Design review of an antibody Fv against a HicA family toxin

The surface this Fv covers on its target, a bacterial addiction module toxin of the HicA family, consists of two strands, the short loop joining them, one side of a helix and part of another loop. All structures and binding changes described here are computational predictions, not experimental observations.

Target sequence: MKAQKTRDVLKYLKGLGWVYLRDGQGSHELWGMPDESVKASIPTGHREVSPGVLRQIQNAGVELPREWR

Starting design: VH: QVQLVQSGAEVKKPGASVKVSCKAFGYTFTDHRMHWVRQAPGQGLEWVGWINPEYDITNYAQKFQGRVTMTRDTSISTAYMELSRLRSDDTAVYYCARSSLRESALEIWGQGTMVTVSS VL: DIQMTQSPSSVSASVGDRVTIACRASESVKNFLNWYQQRPGKAPQLLIYAASKLQSGVPSRFSGSGSGTDFTLTINSLQPEDFATYYCQQHYSRQTTFGGGTKLEIK

This is the structural model for those sequences.
């Protein structure tokens, strides 16, 4: 899993129907499906999303692009 | 030195639209959300929504969903709020306000723009 | 939406008094609670963020306390410039909301 630009991660998640849900701690926002059935904390205050956070998104049930591996 | 300067007062008829601008000075425009808050004469503060200018992400108050559009032009550090299908109870001062990065604490406020809707 | 109820809606006080303003949320907002001051004819100004943290440049006579659902703004030794309307604001939920305001008037 390679770090990805925050812009690209948000674009991908928006394409899946994810929306901003609420503020989190620090530079994080909670994002997910409108019904919150699938959700994850995203570091939108950083220009890149770490492999650890990408793994959390994948574990929330999101199929990530193969090129991010 | 950090400052938000809004466009001038507007008088509109019911059914029209209004677009208010908010130009940012003295900071990196794309680093902070821009909120819009209105205040009807003699009334309290009412949140309208915010835009994240870096990612062009918006979050609107439910009351305004479908009538409000928030946009920005990053080349001139300017945020916009457009409210459509105006009615008399939309008469208010409309403020833009820059939040802190993560706390949604509205640290810097524009001077306000009076929008009057009258038949 | 999370409802924010401020009390009292208005209060009369004298210079030098200690005043307490309450803000109650209909459900927990943790510490995602801010306080603002608005003088007549002016834009609001941030006083307190994260329930209890003083904004830069705000006098130490202002303090905030509370968490969850019950919050308090306290002004020790009121000054003439403190006569204004005070608003709380939660940003825990997607729909940020303000309280109805508390007008502080000179007695």
């Amino acid at each position: 899993m390679k770090a990805q630009k925050t812009r690209d991660v948000l674009k991908y998640l928006k394409g899946l129907g994810w929306v901003y849900l609420r503020d989190g701690q620090g530079s994080h926002e909670l994002w997910g499906m409108p019904d919150e059935s699938v959700k994850a904390s995203i570091p939108t205050g950083h220009r890149e999303v770490s492999p650890g956070v990408l793994r959390q998104i994948q574990n929330a049930g999101v199929e990530l692009p193969r090129e991010w591996r | 030195q950090v400052q938000l300067v809004q466009s001038g007062a507007e008088v509109k008829k019911p059914g029209a639209s209004v677009k208010v601008s908010c130009k940012a000075f003295g900071y990196t425009f794309t680093d902070h959300r821009m909120h819009w808050v209105r205040q009807a004469p003699g009334q309290g503060l009412e949140w309208v929504g915010w835009i994240n200018p870096e990612y062009d992400i918006t979050n609107y108050a439910q009351k305004f969903q479908g009538r409000v559009t928030m946009t920005r032009d990053t080349s001139i550090s300017t945020a916009y709020m457009e409210l459509s299908r105006l009615r008399s109870d939309d008469t208010a001062v409309y403020y833009c306000a820059r939040s802190s990065l993560r706390e949604s604490a509205l640290e810097i406020w524009g001077q306000g723009t009076m929008v009057t809707v009258s038949s | 939406d999370i409802q924010m109820t401020q009390s009292p809606s208005s209060v009369s006080a004298s210079v030098g008094d200690r005043v307490t303003i309450a803000c109650r949320a209909s459900e927990s907002v943790k510490n995602f609670l801010n306080w603002y001051q608005q003088r007549p004819g002016k834009a609001p100004q941030l006083l307190i963020y994260a329930a209890s943290k003083l904004q830069s440049g705000v006098p130490s006579r202002f303090s905030g306390s509370g968490s969850g659902t019950d919050f308090t703004l306290t002004i020790n030794s009121l000054q003439p410039e403190d006569f204004a309307t005070y608003y709380c604001q939660q940003h825990y939920s997607r729909q940020t909301t303000f309280g109805g305001g508390t007008k502080l008037e000179i007695k």

Binder residues carry the prefix H: for the heavy chain or L: for the light chain, and unprefixed residues belong to the target. Numbering is sequential along each chain. Each trial is compared with the parent sequence, the best design up to that point.

Trial 1 makes the replacement H:S104K in CDR-H3, where the serine hydrogen-bonds to target D23. The variant's engagement with the target likely intensifies a great deal. The lysine lies against D23 and hydrogen-bonds to the backbone of G24, G26 and H28. Its length probably lets the charged amine reach carbonyl oxygens around the loop between the strands. Elsewhere, L:F32 gains contact with Q25, while H:E54 loses a salt bridge to R47 and L:R94 stops resting on L21. The replacement is carried forward.

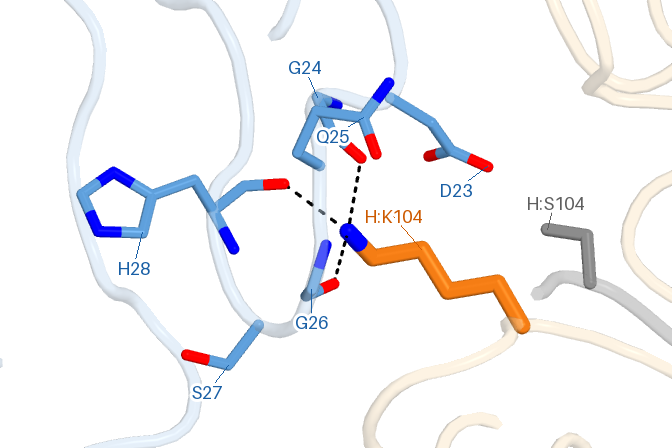
H:S104K beside target residues D23 through H28, with the old side chain in gray, the new one in orange and the target's residues in blue. Here and below, any dashes link polar atoms that lie close in one sampled model; only those that persist from model to model count as bonds in the text.

Trial 2 tests H:I57R in CDR-H2, where the isoleucine rests against target W31. The replacement appears highly detrimental to predicted binding. The variant cannot be placed reliably on the target, so its contacts are unknown. A long, charged side chain may be a poor substitute for a compact hydrophobic one beside the indole ring, especially with target K11 and K14 nearby.

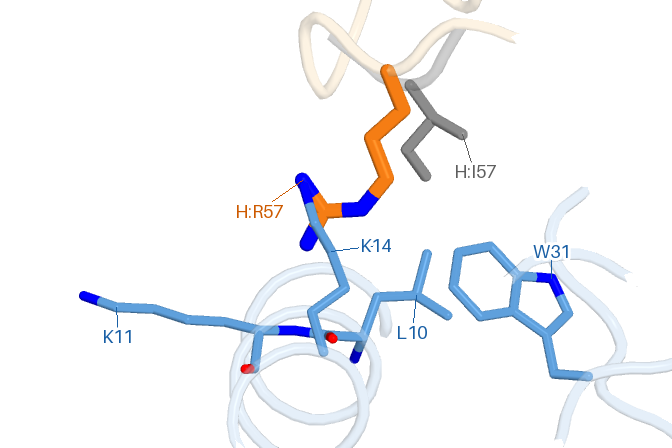
H:I57R laid onto the parent's pose, with target L10, K11, K14 and W31.

Trial 3 combines H:K104R+L:Y92F. The lysine holds D23 and the loop backbone, and the CDR-L3 tyrosine leans on target R22. It seems that the pair, when placed in the parent sequence, is unfavorable to modelled binding. The arginine forms a salt bridge with D23 and touches S27, but the backbone hydrogen bonds are gone. The phenylalanine has no stable contact, and H:D31 gains a salt bridge to R47. The broad guanidinium group may fit the loop less well than an amine, though neither replacement is tested alone.

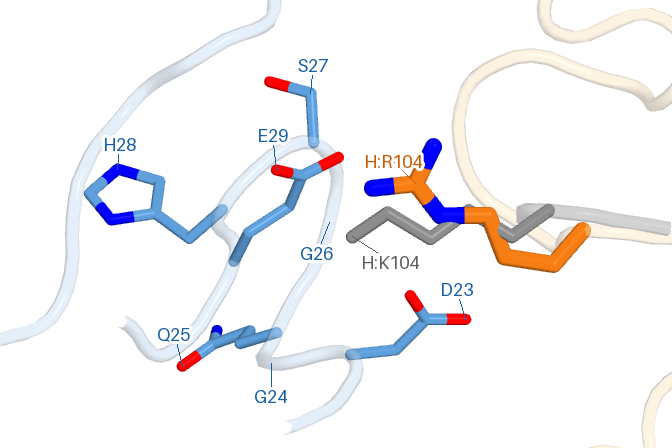
H:K104R with target residues D23 through E29.

Trial 4 places L:R94F in CDR-L3, where the arginine lies against target Y20. The predicted affinity of this variant trails that of the parent sequence by a wide margin. The phenylalanine still meets Y20, but H:K104 loses its hydrogen bond to G24. Contact with Y20 alone seems insufficient, and the arginine's charge or flexibility may matter.

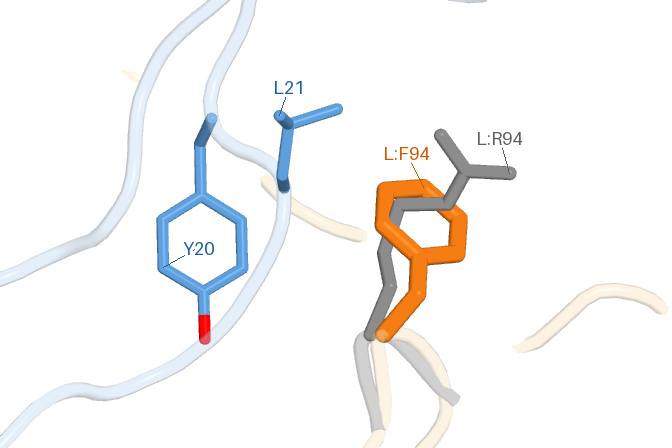
L:R94F with target Y20 and L21.

Trial 5 pairs H:R33Y+L:H91K. The CDR-H1 arginine forms salt bridges with target D23 and E29, and the CDR-L3 histidine hydrogen-bonds to D23. With both replaced, the binder is expected to bind the target much less readily. No dependable pose emerges. Removing the countercharge for two acidic residues is a plausible cost, but it cannot be separated from the loss of the histidine.

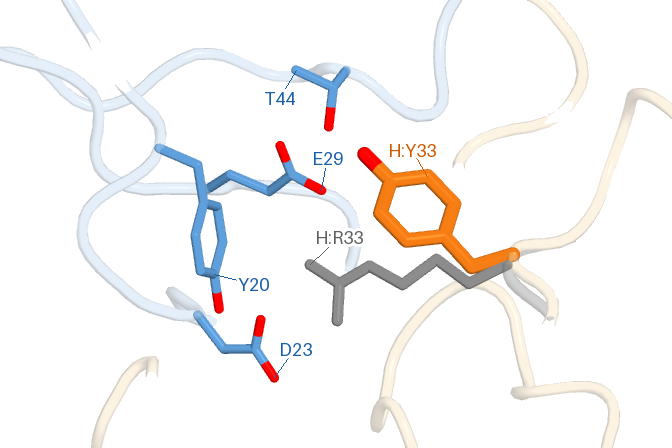
H:R33Y laid onto the parent's pose, with target Y20, D23, E29 and T44.

Trial 6 tries H:Y55S in CDR-H2, where the ring covers T6, R7 and L10 on the target helix. This variant is probably looser than the parent sequence in the model. The serine only grazes L10, H:E54 loses its backbone hydrogen bond with R7, and H:R102 leaves G26. Both H:D31 and H:E54 gain salt bridges to R47, and H:I57 reaches K14, but these apparently do not make up for the ring's broad contact with the helix.

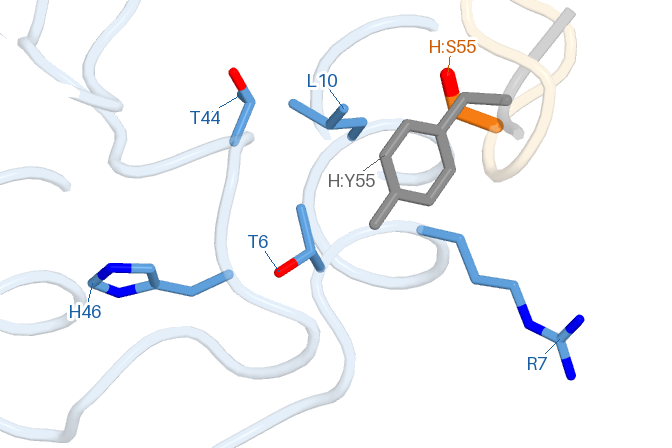
H:Y55S with target T6, R7, L10, T44 and H46.

Trial 7 introduces H:Y55D+L:H91R, changing the tyrosine on the helix and the histidine bonded to D23. Predicted engagement with the target fades sharply. The aspartate forms a salt bridge with K14, and the arginine bonds to the G24 backbone instead of D23. CDR-H3 gains hydrogen bonds to S27 and H46, while the H:E54 backbone bond with R7 disappears, as do the contacts of H:N59 with Y20 and H:R102 with G26. This suggests a shifted, poorer fit, to which either replacement could contribute.

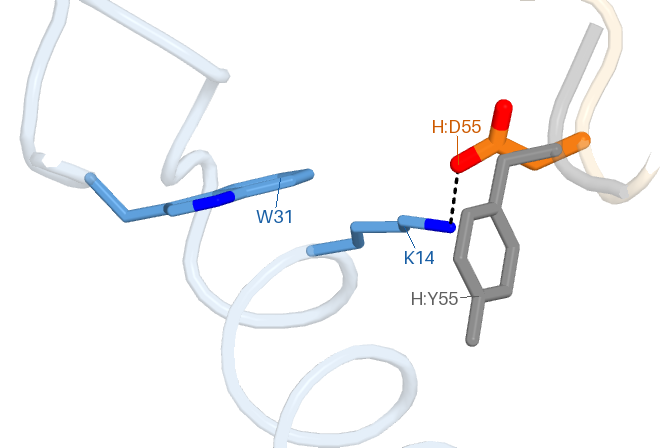
H:Y55D with target K14 and W31, the parent binder laid onto the variant's pose.

Trial 8 uses L:R94W, again replacing the arginine that meets Y20. The replacement appears strongly detrimental to computed binding. Despite its size, the tryptophan only brushes Y20, L21 and R22. Together with the phenylalanine result, this suggests that an aromatic ring cannot supply what arginine does here, perhaps a positive charge beside the tyrosine ring.

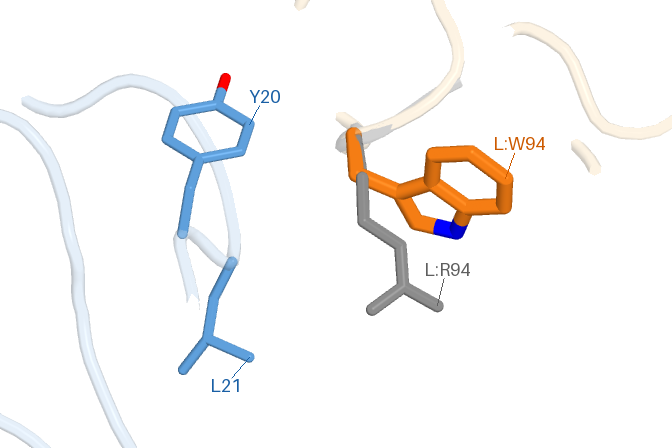
L:R94W with target Y20 and L21.

Trial 9 makes H:K104G, removing the side chain that runs along D23 to the backbone of G24, G26 and H28. In the parent sequence, this replacement seems very unfavorable to predicted binding. The glycine scarcely reaches D23 and makes none of those hydrogen bonds, although H:R33 gains contact with Y20. The result supports the inference that the lysine side chain anchors the loop, and added backbone flexibility may also be a cost.

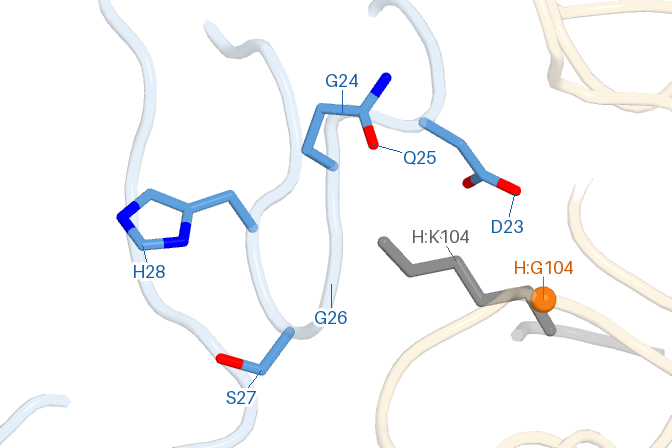
H:K104G with target residues D23 through H28.

Trial 10 joins H:Y55E+L:F32W. The tyrosine covers T6, R7 and L10, and the CDR-L1 phenylalanine lies over D23, G24 and Q25. The modelled affinity falls far short of that of the parent sequence. The glutamate keeps L10 and forms a salt bridge with K14, while the tryptophan retains the phenylalanine's partners. As in trial 7, H:R102 gains a backbone bond with S27 but leaves G26, H:N59 leaves Y20, and H:E54 loses its backbone bond with R7. The shared pattern hints that an acid at H:55 draws the binder toward K14, though a cost from the tryptophan cannot be excluded.

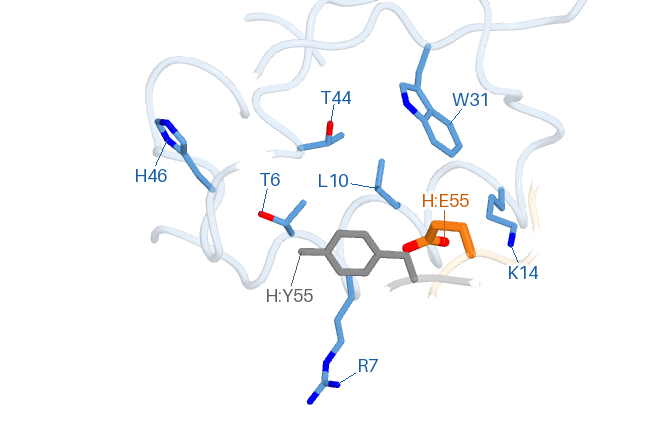
H:Y55E with target residues including T6, R7, L10, K14 and W31.

Trial 11 tests L:H91N, changing only the histidine that hydrogen-bonds to D23. The binder is now predicted to bind far less readily. The asparagine makes no lasting contact, and H:K104 loses its bonds to G24, G26 and H28. The histidine therefore seems both to hold D23 and to help keep the heavy-chain lysine seated in the loop.

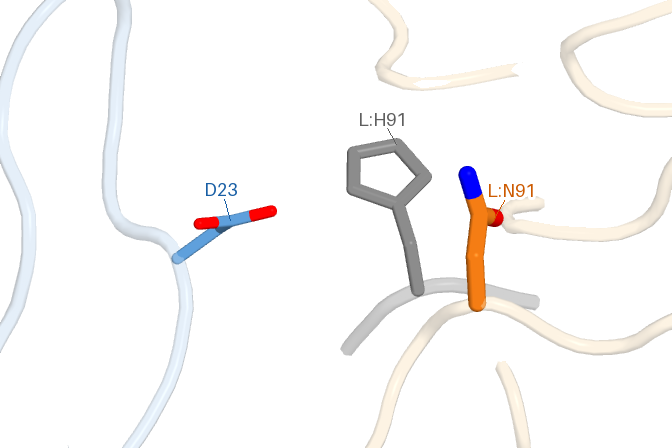
L:H91N with target D23.

Trial 12 applies H:K104G+L:H91S to the lysine that grips the loop backbone and the histidine that shares D23 with it. By prediction, this variant is much looser than the parent sequence. Its position on the target is too uncertain to assign contacts, but the outcome agrees with the separate losses at these positions in trials 9 and 11.

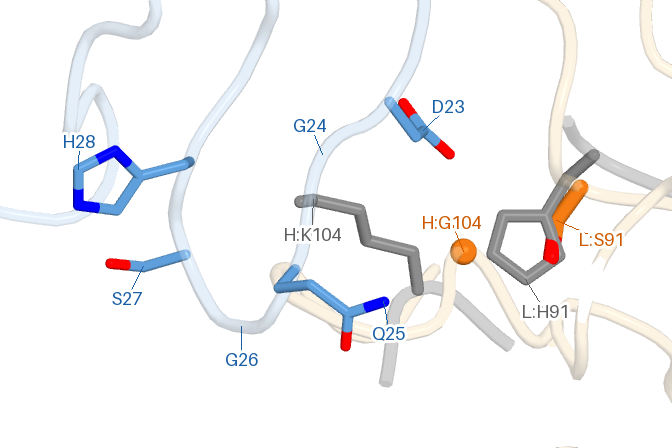
H:K104G+L:H91S laid onto the parent's pose, with target residues D23 through H28.

Trial 13 makes H:L106M in CDR-H3, where the leucine has no consistent contact with the target. The replacement appears beneficial to predicted binding. The methionine has no such contact either, so the interface does not explain the gain, though an effect on how CDR-H3 is supported is possible. H:L106M joins H:S104K in the parent sequence.

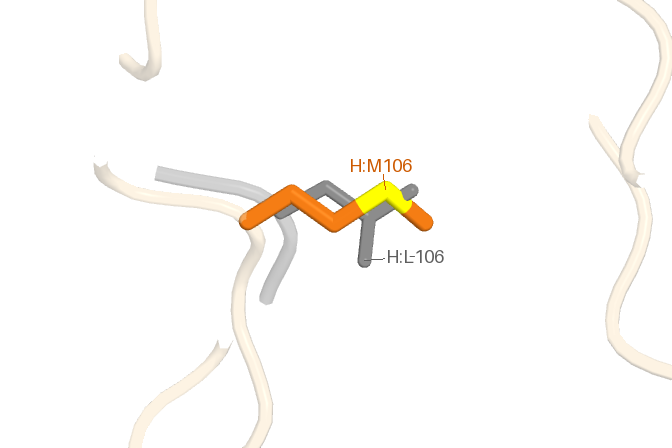
H:L106M, with no target residue close enough to be drawn.

Trial 14 combines L:Y92F+L:T96W in CDR-L3. In the current parent sequence the tyrosine only skims R22 and D23, and the threonine has no stable target contact. The pair seems unfavorable to modelled binding. The phenylalanine keeps the same faint contacts, and the tryptophan lightly touches Y20 and D23. These contacts offer little explanation. The lost hydroxyl or the added bulk could be responsible, and neither replacement is kept.

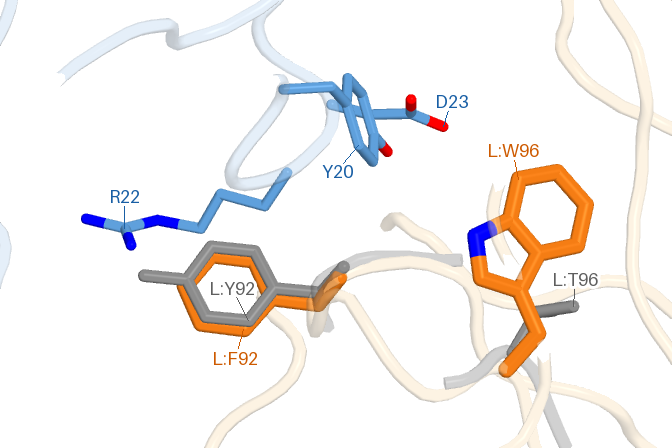
L:Y92F+L:T96W with target Y20, R22 and D23.

Trial 15 pairs H:H32Y+L:Q95E, in CDR-H1 and CDR-L3, where neither original residue touches the target consistently. The predicted affinity conferred by the pair exceeds that of the parent sequence. Neither new residue makes a lasting contact, so the gain is unexplained and cannot be assigned to one of them. Both are carried forward.

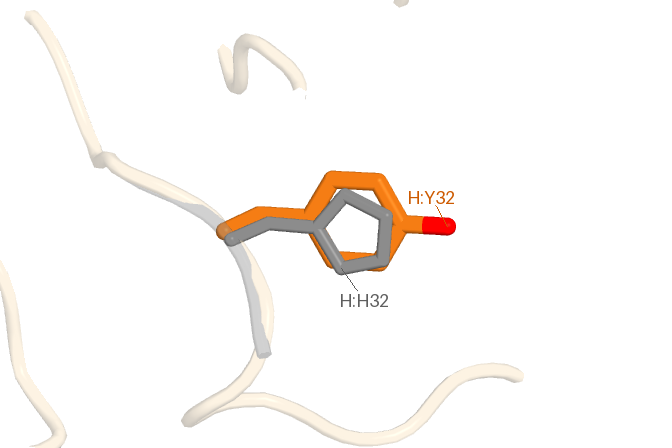
H:H32Y, with no target residue near enough to be shown.

The best design overall is H:H32Y+H:S104K+H:L106M+L:Q95E. It is predicted to bind far better than the starting design, and its interface is modelled with confidence.

Final design: VH: QVQLVQSGAEVKKPGASVKVSCKAFGYTFTDYRMHWVRQAPGQGLEWVGWINPEYDITNYAQKFQGRVTMTRDTSISTAYMELSRLRSDDTAVYYCARSSLREKAMEIWGQGTMVTVSS VL: DIQMTQSPSSVSASVGDRVTIACRASESVKNFLNWYQQRPGKAPQLLIYAASKLQSGVPSRFSGSGSGTDFTLTINSLQPEDFATYYCQQHYSRETTFGGGTKLEIK

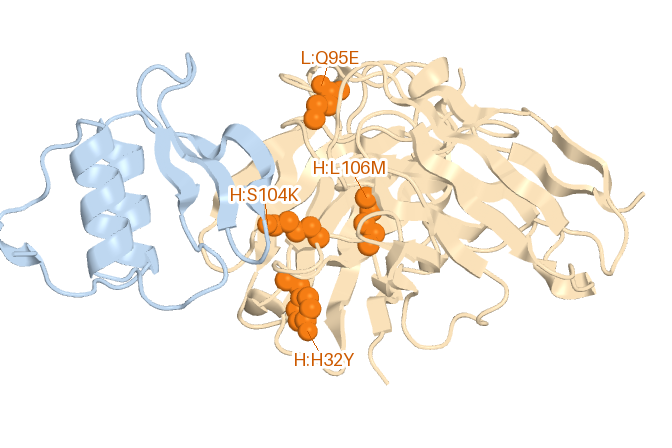
The whole final complex, with the target in pale blue, the binder in pale orange and the side chains that differ from the start as orange spheres.

The predictions favor a binder built around target D23 and the loop that follows it. Lysine at H:104 reaches the loop backbone, histidine at L:91 hydrogen-bonds to D23, arginine at H:33 pairs with D23 and E29, and phenylalanine at L:32 covers D23 through Q25. The evidence is firmest for the first two, which are tested by single replacements. Around this center, the predictions favor tyrosine at H:55 against the helix, a compact hydrophobic residue at H:57 against W31, and arginine at L:94 against Y20 and L21. H:W50 and H:N59 also meet Y20, and H:L101 and H:R102 touch G45 and G26 respectively, but alternatives there are untested. Away from direct contact, H:L106M and the pair H:H32Y+L:Q95E are worth keeping.

The predictions disfavor glycine at H:104, asparagine at L:91, serine at H:55, arginine at H:57 and aromatic rings at L:94. Acids at H:55 and arginine at H:104 also look unpromising, although they appear only in paired replacements. On this surface, variants that gain a salt bridge while giving up the helix packing or the hydrogen bonds to the loop backbone are consistently predicted to bind less well.